The target was Imm1, a bacterial immunity protein. Its binding site combined aromatic and aliphatic side chains on β-strands with acidic residues and polar loops.

Target sequence: MVHMSAPDDKFREVWVEAPEGQSLCALINGDVGWLMYLRESGDAGFSSRNPDYDGDPKATVEYCLSNGQRDEYPRLWALPVSTVERAVEFFRAKHAPPPFITWHNDSGDGTNIPPMD

Starting binder, a 123-residue nanobody (VHH): QVQLVETGGGLVQPGGSLRLSCTASGFTFSSSSMNWVRQAPGKGLEWLSGIRSITDKPYYVDSVKGRFTISRDNAKNTLYLQMNSLQPDDTAVYFCARGNPYIVGEIERFAYWGQGTQVTVSS

Here is the predicted structure of the unmutated complex.
């Protein structure tokens, strides 16, 4: 087990698991967050992207997981926290990948998740 | 079918070194975080180290930092653990395990495990 100090309150890690086996994870740092969708246990999965981001392409966002893991990801992947929270609520209700999120396929298997109209 | 096979264990004297390998098949190796976990005699599972698919950033539990080095070769579908300065307390069965691309050290979320390789540190 990784032992680290408790994260700052701005960091949140949310997991929602559907009874059918799929799950959604949200990592939050204050006003932004990042999503991961897994089709089943062990899936390499899908992660969210933000095609509307027009800021510094070299900027990063740090996240801290509940196990103390800290890492930085491109800011251009990060979504407003309100969008992340909406995605979590969608998944809780529908047990499906939120269609208003742009998904990147991290498994390399060619599967697509259609964008929202 | 996912398969993970550990090799490189054995008997070594205190202060010695071993290099473990884990050969993977049946999945896209580069898209997964890969982890080393050990189980000492009569003890539970202890996560030691992980390496993420996205950044290749290594992570270690404090007790092995500076002594163990995790690495991987995506062209060979092989995960490595270089273990230096081994002590009797390092005696255990060592497993590799597949995680998702973003999270290391979440043992409960590992769906695929190797059979393990025995490491014995004894004078």
């Amino acid at each position: 087990m990784v032992h680290m100090s408790a994260p700052d309150d701005k960091f949140r890690e949310v997991w929602v698991e559907a009874p059918e086996g799929q799950s959604l994870c949200a990592l939050i740092n204050g006003d932004v967050g990042w999503l991961m969708y897994l089709r089943e246990s062990g899936d390499a999965g899908f992660s969210s992207r933000n095609p509307d981001y027009d800021g510094d392409p070299k900027a990063t966002v740090e996240y801290c997981l509940s196990n103390g893991q800290r890492d930085e990801y491109p800011r251009l992947w990060a979504l407003p926290v309100s969008t992340v929270e909406r995605a979590v609520e969608f998944f809780r209700a529908k047990h499906a990948p939120p269609p208003f999120i742009t998904w990147h396929n991290d498994s390399g298997d060619g599967t697509n998740i259609p964008p929202m109209d | 079918q996912v398969q993970l096979v550990e090799t490189g264990g054995g008997l070594v004297q205190p202060g010695g070194s071993l290099r473990l390998s884990c050969t993977a098949s049946g999945f896209t190796f580069s898209s997964s975080s890969m982890n080393w976990v050990r189980q000492a005699p009569g003890k539970g599972l202890e996560w030691l180290s992980g390496i993420r698919s996205i950044t290749d950033k290594p992570y270690y539990v404090d007790s092995v930092k500076g002594r163990f080095t995790i690495s991987r070769d995506n062209a060979k579908n092989t995960l490595y653990l270089q273990m230096n300065s081994l002590q009797p307390d390092d005696t255990a069965v060592y497993f590799c395990a597949r995680g998702n691309p973003y999270i290391v050290g979440e043992i409960e979320r590992f769906a695929y495990w190797g059979q393990g390789t025995q490491v014995t540190v004894s004078s």

All structures and binding effects below were computed, and experiments would be needed to confirm them. Numbering ran sequentially along each chain, without an antibody scheme.

Initially, the binder's third binding loop, CDR3, lay against target Trp15, Trp34, Met36 and Leu65. CDR2 met target Asp71 and Tyr73, and CDR1 reached target Asp106. Each round altered the parent sequence, meaning the best design so far, and only a superior design replaced it.

## Round 1: positions 52 and 100

The first changes were p.Arg52Asp in CDR2 and p.Asn100Trp in CDR3. Binder Arg52 had formed a salt bridge with target Asp71 and a hydrogen bond with Tyr73; Asn100 had only grazed target Trp15, Met36 and Leu38. The pair was predicted to be harmful. No reliable binding arrangement emerged, so charge repulsion and crowding remained conjectures.

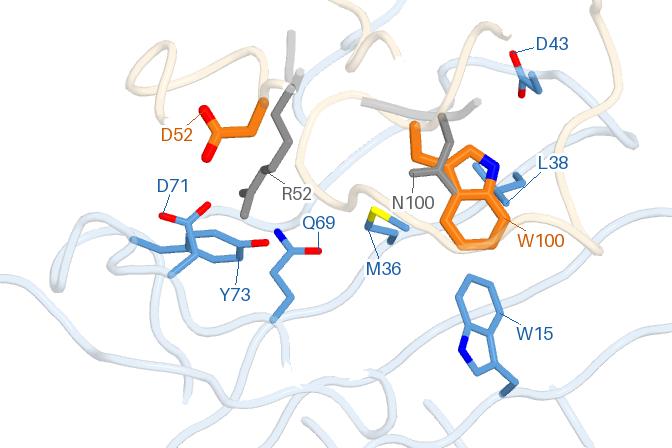
The changes p.Arg52Asp and p.Asn100Trp (old side chains gray, new orange) with target Trp15, Met36, Asp71 and Tyr73 (blue). The close-ups each come from a single predicted structure, whose polar contacts are dashed; some don't hold up in repeat predictions, and the text doesn't count them.

## Round 2: positions 52 and 107

Here p.Arg52Leu removed the same salt bridge, while p.Ile107His replaced a CDR3 residue without lasting target contact. The design was superior by the score and became the parent sequence. Leu52 merely brushed target Gln69, Asp71 and Tyr73, but binder Asn100 gained packing against target Leu38 and Ala44. CDR3 may have settled better, though neither change was isolated.

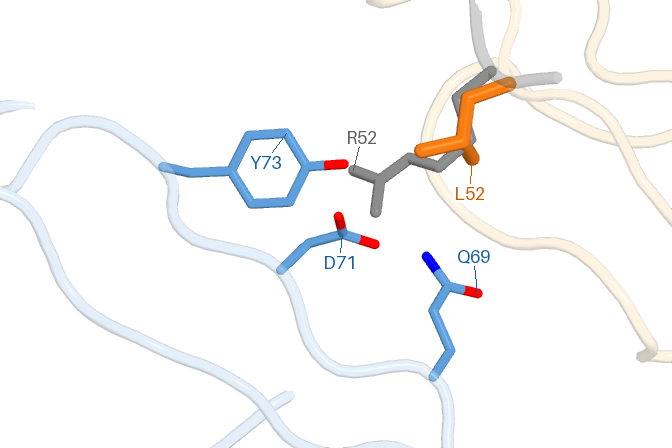
The change p.Arg52Leu with target Gln69, Asp71 and Tyr73.

## Round 3: positions 99 and 106

Within CDR3, p.Gly99Asn accompanied p.Glu106Gly. Gly99 had lightly touched target Gly42 and Asp43, and Glu106 target Trp15. This combination was inferior by the score. Neither new residue made firm contact, and the binder shifted, losing the bonds from its Lys57 and Tyr59 to target Asp71. Relocating a glycine may have reshaped the loop.

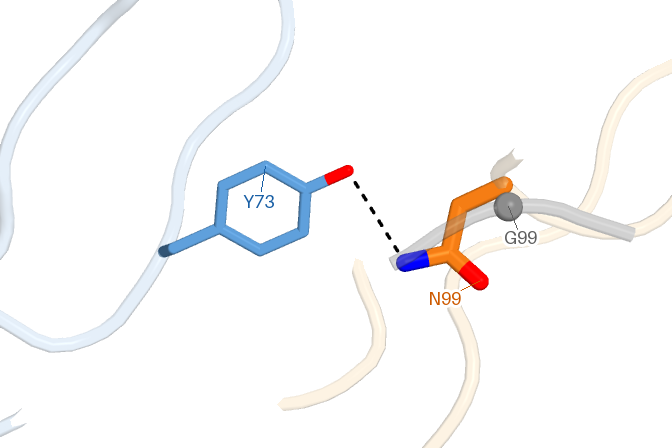
The change p.Gly99Asn near target Tyr73, with the old binder superimposed on the new pose.

## Round 4: positions 102 and 103

Next came p.Tyr102Phe and p.Ile103Phe in CDR3. Tyr102 had rested against target Trp34, Met36, Tyr73 and Trp77 and hydrogen-bonded to Ser47 and Asp106; Ile103 had contacted target Trp15, Met36 and Leu65. Together the changes were predicted to be harmful. Phe102 lacked the hydroxyl for those bonds, and Phe103 lay against target Glu13, Trp15, Cys25 and Leu65. The new packing apparently did not repay the losses.

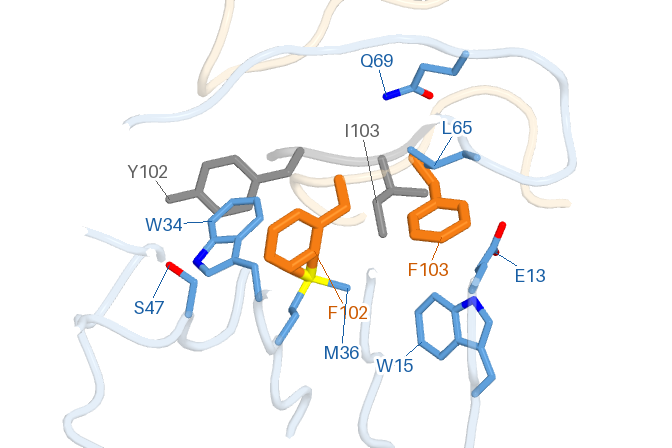
The changes p.Tyr102Phe and p.Ile103Phe with target Glu13, Trp15, Trp34, Met36 and Ser47.

## Round 5: position 31

In CDR1, p.Ser31Thr added a methyl group to a residue that had hydrogen-bonded to the backbone of target Ser107. It was predicted to be harmless but offered no clear gain, so it was not kept. Thr31 held no stable contact, suggesting that the bond contributed little.

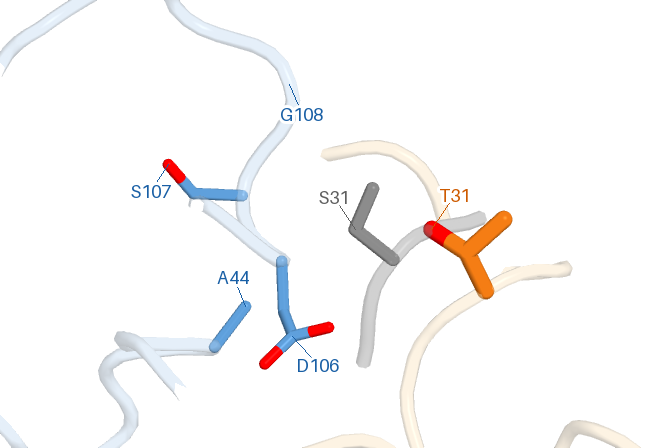
The change p.Ser31Thr with target Asp106, Ser107 and Gly108.

## Round 6: positions 102 and 103

This round combined p.Tyr102Phe with p.Ile103Lys, replacing the tyrosine bonded to target Ser47 and Asp106 and the isoleucine beside target Trp15, Met36 and Leu65. Predicted to be helpful, both changes were carried forward.

The binder shifted, placing Phe102 against target Trp15, Cys25 and Met36. Lys103 formed a salt bridge with target Glu13, hydrogen-bonded to Ser66 and lay along Leu65 and Asn67. Only position 103 differed from round 4, so lysine accounted for the difference, probably because its hydrocarbon stem and charged tip suited this mixed surface.

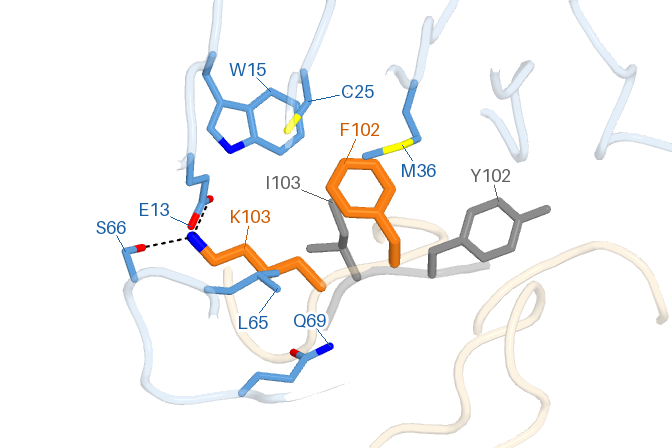
The changes p.Tyr102Phe and p.Ile103Lys with target Glu13, Trp15, Cys25, Met36 and Ser66.

## Round 7: positions 31 and 103

The changes p.Ser31Arg and p.Lys103Val replaced the partners of target Ser107 and Glu13, respectively. By the score, the result was inferior. Arg31 reached target Asp106, Ser107 and Gly108, whereas Val103 retained only target Leu65. Losing lysine's polar bonds plausibly outweighed any CDR1 gain.

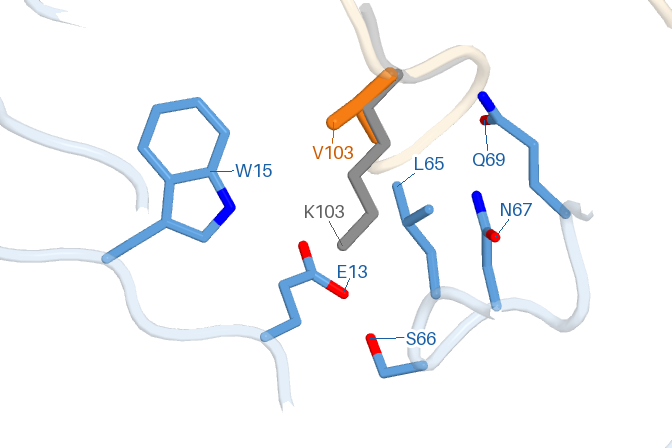
The change p.Lys103Val with target Glu13, Leu65 and Ser66.

## Round 8: position 103

Alone, p.Lys103Tyr exchanged the amine bonded to target Glu13 and Ser66 for a neutral ring. It was predicted to be very harmful. Tyr103 still touched target Leu65 and Asn67, but both bonds vanished, as did the salt bridge from binder Arg109 to target Glu17. Packing seemed a poor substitute for charge here.

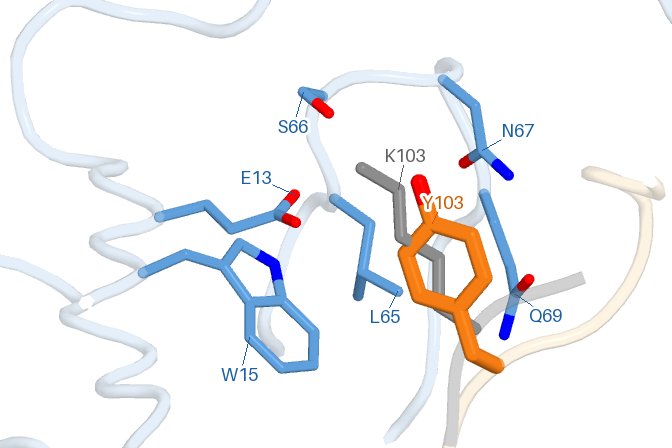
The change p.Lys103Tyr with target Glu13, Leu65, Ser66 and Asn67.

## Round 9: positions 28 and 104

Two isoleucines entered through p.Thr28Ile in CDR1 and p.Val104Ile in CDR3. Thr28 had skimmed target Ser107, and the Val104 backbone had hydrogen-bonded to target Asn67 and Gln69. Superior by the score, this design became the parent sequence. Ile104 preserved those bonds, while Ile28 settled against target Gly108 and Asp109. That added packing was a possible cause, although the changes were not tested separately.

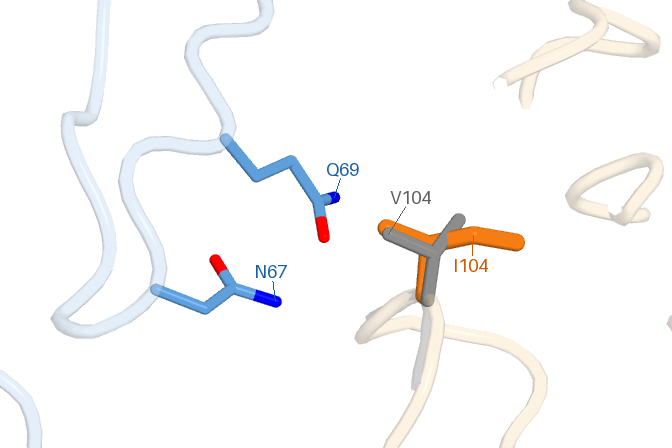
The change p.Val104Ile with target Asn67 and Gln69.

## Round 10: positions 52 and 105

The next pair was p.Leu52Asn and p.Gly105Arg. Leu52 had grazed target Gln69, Asp71 and Tyr73; Gly105 in CDR3 had no regular partner. The design was far inferior by the score. Asn52 hydrogen-bonded to target Asp71 and Arg105 formed a salt bridge with target Glu17, but the binder moved, and its Ile54 and Thr55 left target Tyr73. The new bonds may have cost more useful packing.

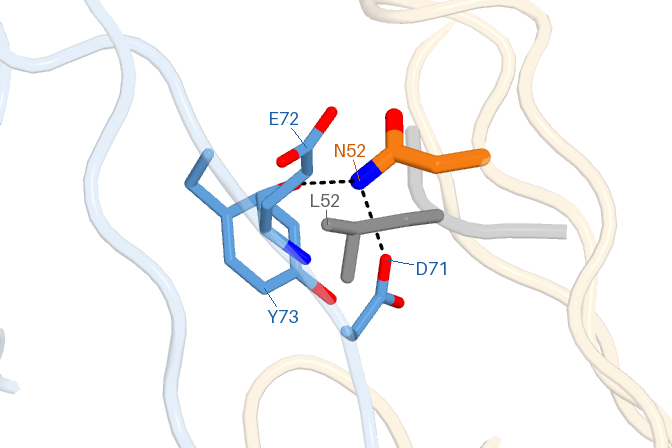
The change p.Leu52Asn with target Asp71, Glu72 and Tyr73, the old binder overlaid on the new pose.

## Round 11: positions 103 and 106

With p.Lys103Leu and p.Glu106Leu, leucines replaced the partner of target Glu13 and a glutamate without persistent contacts. The pair was predicted to be harmful. In a shifted complex, Leu103 met target Trp15, Met36 and Leu65, while Leu106 found no partner. Again, hydrophobic contact appeared unable to replace the salt bridge.

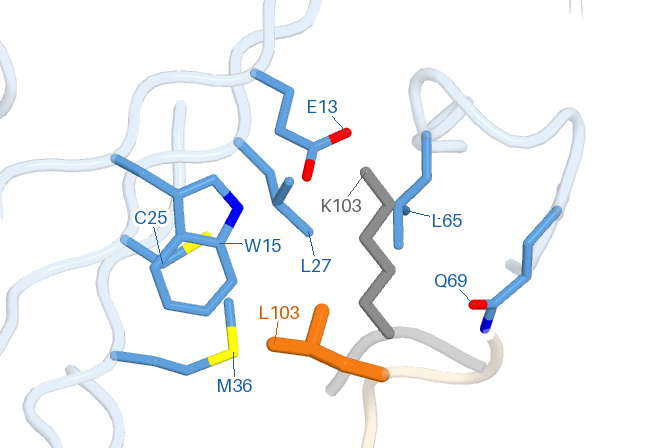
The change p.Lys103Leu with target Glu13, Trp15, Met36 and Leu65.

## Round 12: positions 28 and 103

Here p.Ile28Ser joined p.Lys103Leu. Ile28 had touched target Gly108 and Asp109, and Lys103 had bonded to target Glu13 and Ser66. The outcome was markedly inferior by the score. The binder shifted, Ser28 lost contact, and Leu103 lay against target Trp15 and Met36. The larger decline than in round 11 hinted that Ile28 mattered.

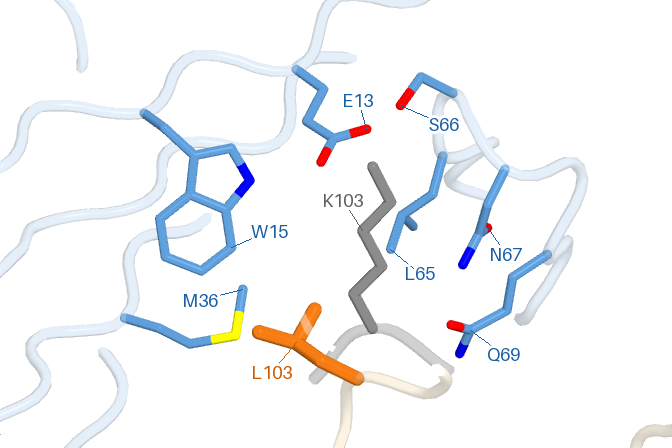
The change p.Lys103Leu with target Glu13, Trp15, Met36 and Ser66.

## Round 13: position 107

The change p.His107Ile restored the starting residue where histidine had made no consistent contact. It was predicted to be helpful and was kept. Ile107 also lacked a partner, so direct contacts did not explain the gain. An indirect effect was possible, since binder Phe102 traded target Trp34, Leu38 and Ser47 for Trp15 and Cys25.

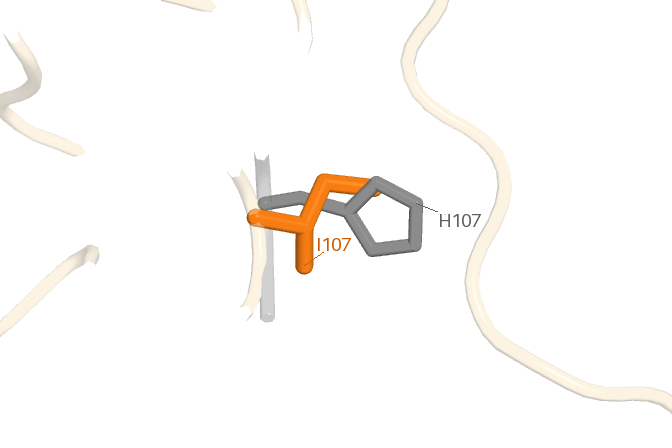
The change p.His107Ile, with no target residue near enough to draw.

## Round 14: positions 52 and 105

The new parent sequence received p.Leu52Asn and p.Gly105Arg. Leu52 had just reached target Gln69, and Gly105 had been unengaged. The changes were predicted to be strongly harmful. Asn52 hydrogen-bonded to target Asp71 and Tyr73, and Arg105 brushed target Asn67. Lost packing, including binder Ile54 on target Asp106 and binder Tyr59 on target Asp71, may have been responsible.

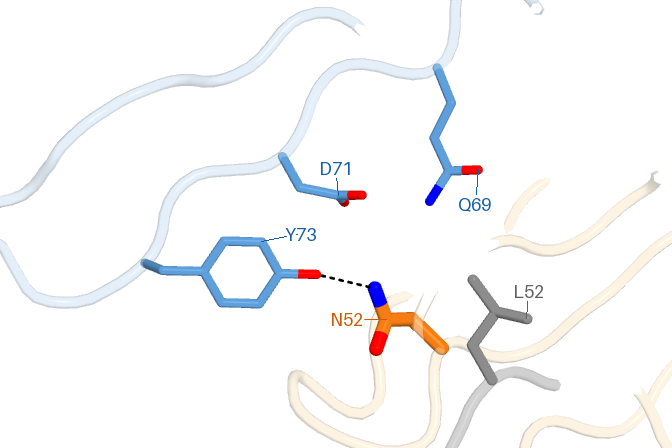
The change p.Leu52Asn with target Gln69, Asp71 and Tyr73.

## Round 15: positions 33 and 105

Both p.Ser33Gly in CDR1 and p.Gly105Arg altered residues without stable target contacts. The design was inferior by the score. Gly33 gained nothing, Arg105 scarcely reached target Asn67, and binder Tyr59 lost its packing against target Asp71. Altered loop flexibility was one possible cause.

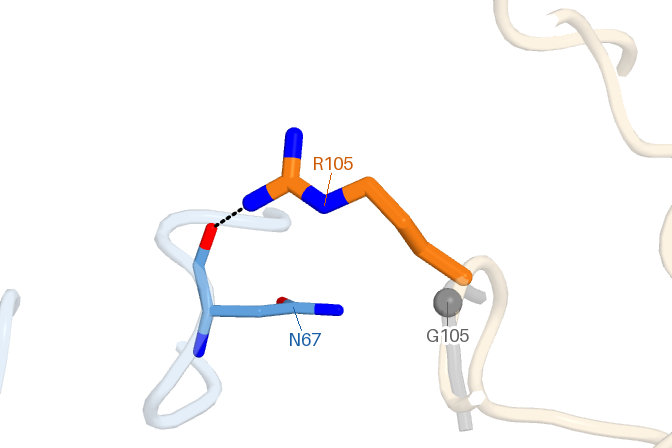
The change p.Gly105Arg with target Asn67.

## Round 16: positions 105 and 106

The neighbouring changes p.Gly105Arg and p.Glu106Asn likewise replaced residues lacking regular partners. They were predicted to be very harmful. Arg105 grazed target Asn67, Asn106 stayed unengaged, and binder Tyr59 again lost packing against target Asp71. These small differences did not explain so large a decline.

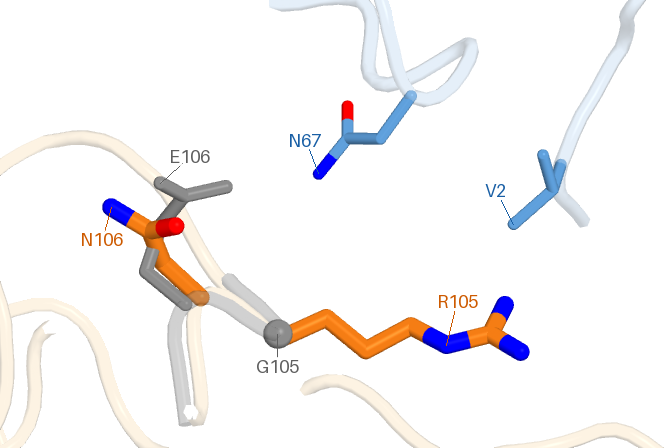
The changes p.Gly105Arg and p.Glu106Asn with target Val2 and Asn67.

## Round 17: position 52

By itself, p.Leu52Asn replaced the leucine that had lightly touched target Gln69. The result was far inferior by the score. Asn52 hydrogen-bonded to target Tyr73, but binder Ile54 and Tyr59 lost packing against target Asp106 and Asp71, respectively. Alongside the arginine and aspartate variants, this suggested that a nonpolar residue seated CDR2 better than a polar one.

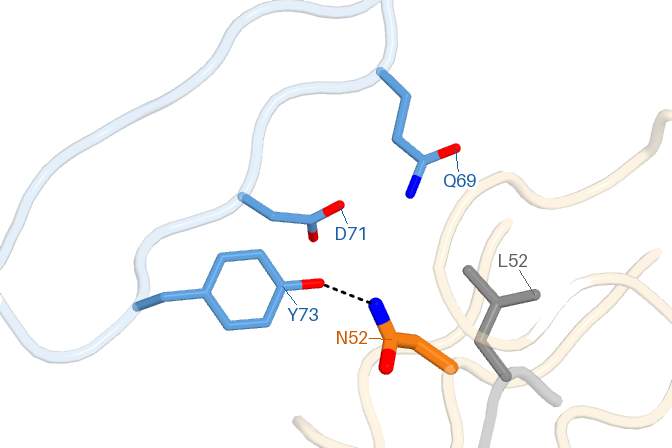
The change p.Leu52Asn beside target Gln69, Asp71 and Tyr73.

## Round 18: position 105

The single change p.Gly105Arg added a long side chain where glycine had made no lasting contact. It was predicted to be harmful. Arg105 hydrogen-bonded to the backbone of target Asn67, but binder Phe102 lost packing against target Trp15. Glycine may have allowed a loop shape that arginine disturbed.

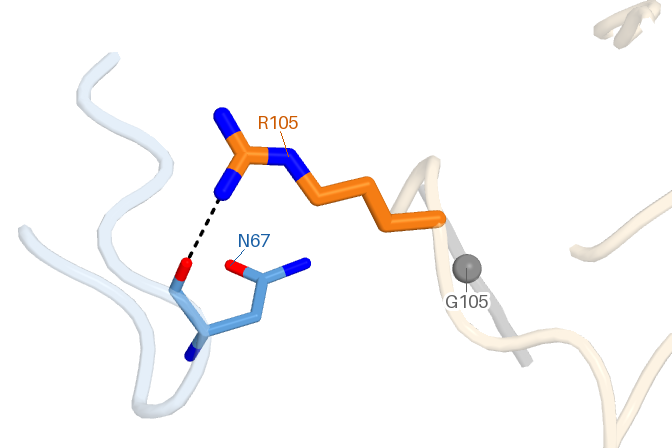
The change p.Gly105Arg beside target Asn67.

## Round 19: positions 33 and 106

The changes p.Ser33Gly and p.Glu106Asn affected two residues with no sustained hold on the target. By the score, the pair was inferior. Neither replacement made stable contact, and binder Tyr59 lost packing against target Asp71, so the effect was presumably indirect.

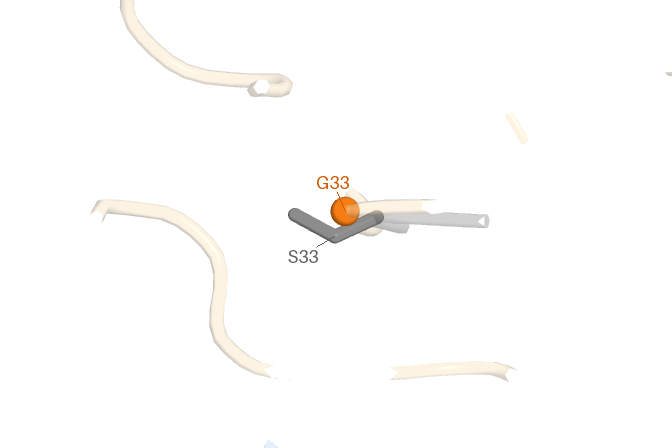
The change p.Ser33Gly, with no target residue near enough to draw.

## What the predictions favored

The best design came from round 13 and was far superior to the start by the score. It carried p.Thr28Ile, p.Arg52Leu, p.Tyr102Phe, p.Ile103Lys and p.Val104Ile, and its interface was modelled with confidence.

Final sequence: QVQLVETGGGLVQPGGSLRLSCTASGFIFSSSSMNWVRQAPGKGLEWLSGILSITDKPYYVDSVKGRFTISRDNAKNTLYLQMNSLQPDDTAVYFCARGNPFKIGEIERFAYWGQGTQVTVSS

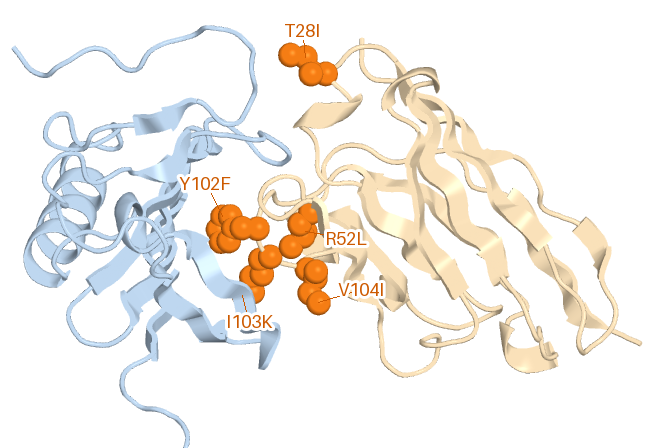
The final complex, with the target pale blue, the binder pale orange and side chains differing from the start as orange spheres.

In CDR3, the predictions favored an aromatic ring at 102 against target Trp15, Cys25 and Met36, beside a lysine at 103 reaching target Glu13 and Ser66. Either valine or isoleucine at 104 supplied backbone bonds to target Asn67 and Gln69. Binder Arg98, Pro101 and Arg109 contacted target Gly42, Leu38 and Glu17, respectively, but were never varied.

Around this core, the favored design placed nonpolar Ile28 against target Asp109, binder Ile54 and Thr55 against target Tyr73, and binder Tyr59 against target Gln69 and Asp71. Leucine at 52, glycine at 105 and isoleucine at 107 were preferred despite little direct contact. The predictions argued against uncharged replacements for Lys103, asparagine at 52, arginine at 105 and, more generally, new hydrogen bonds gained at the expense of existing packing.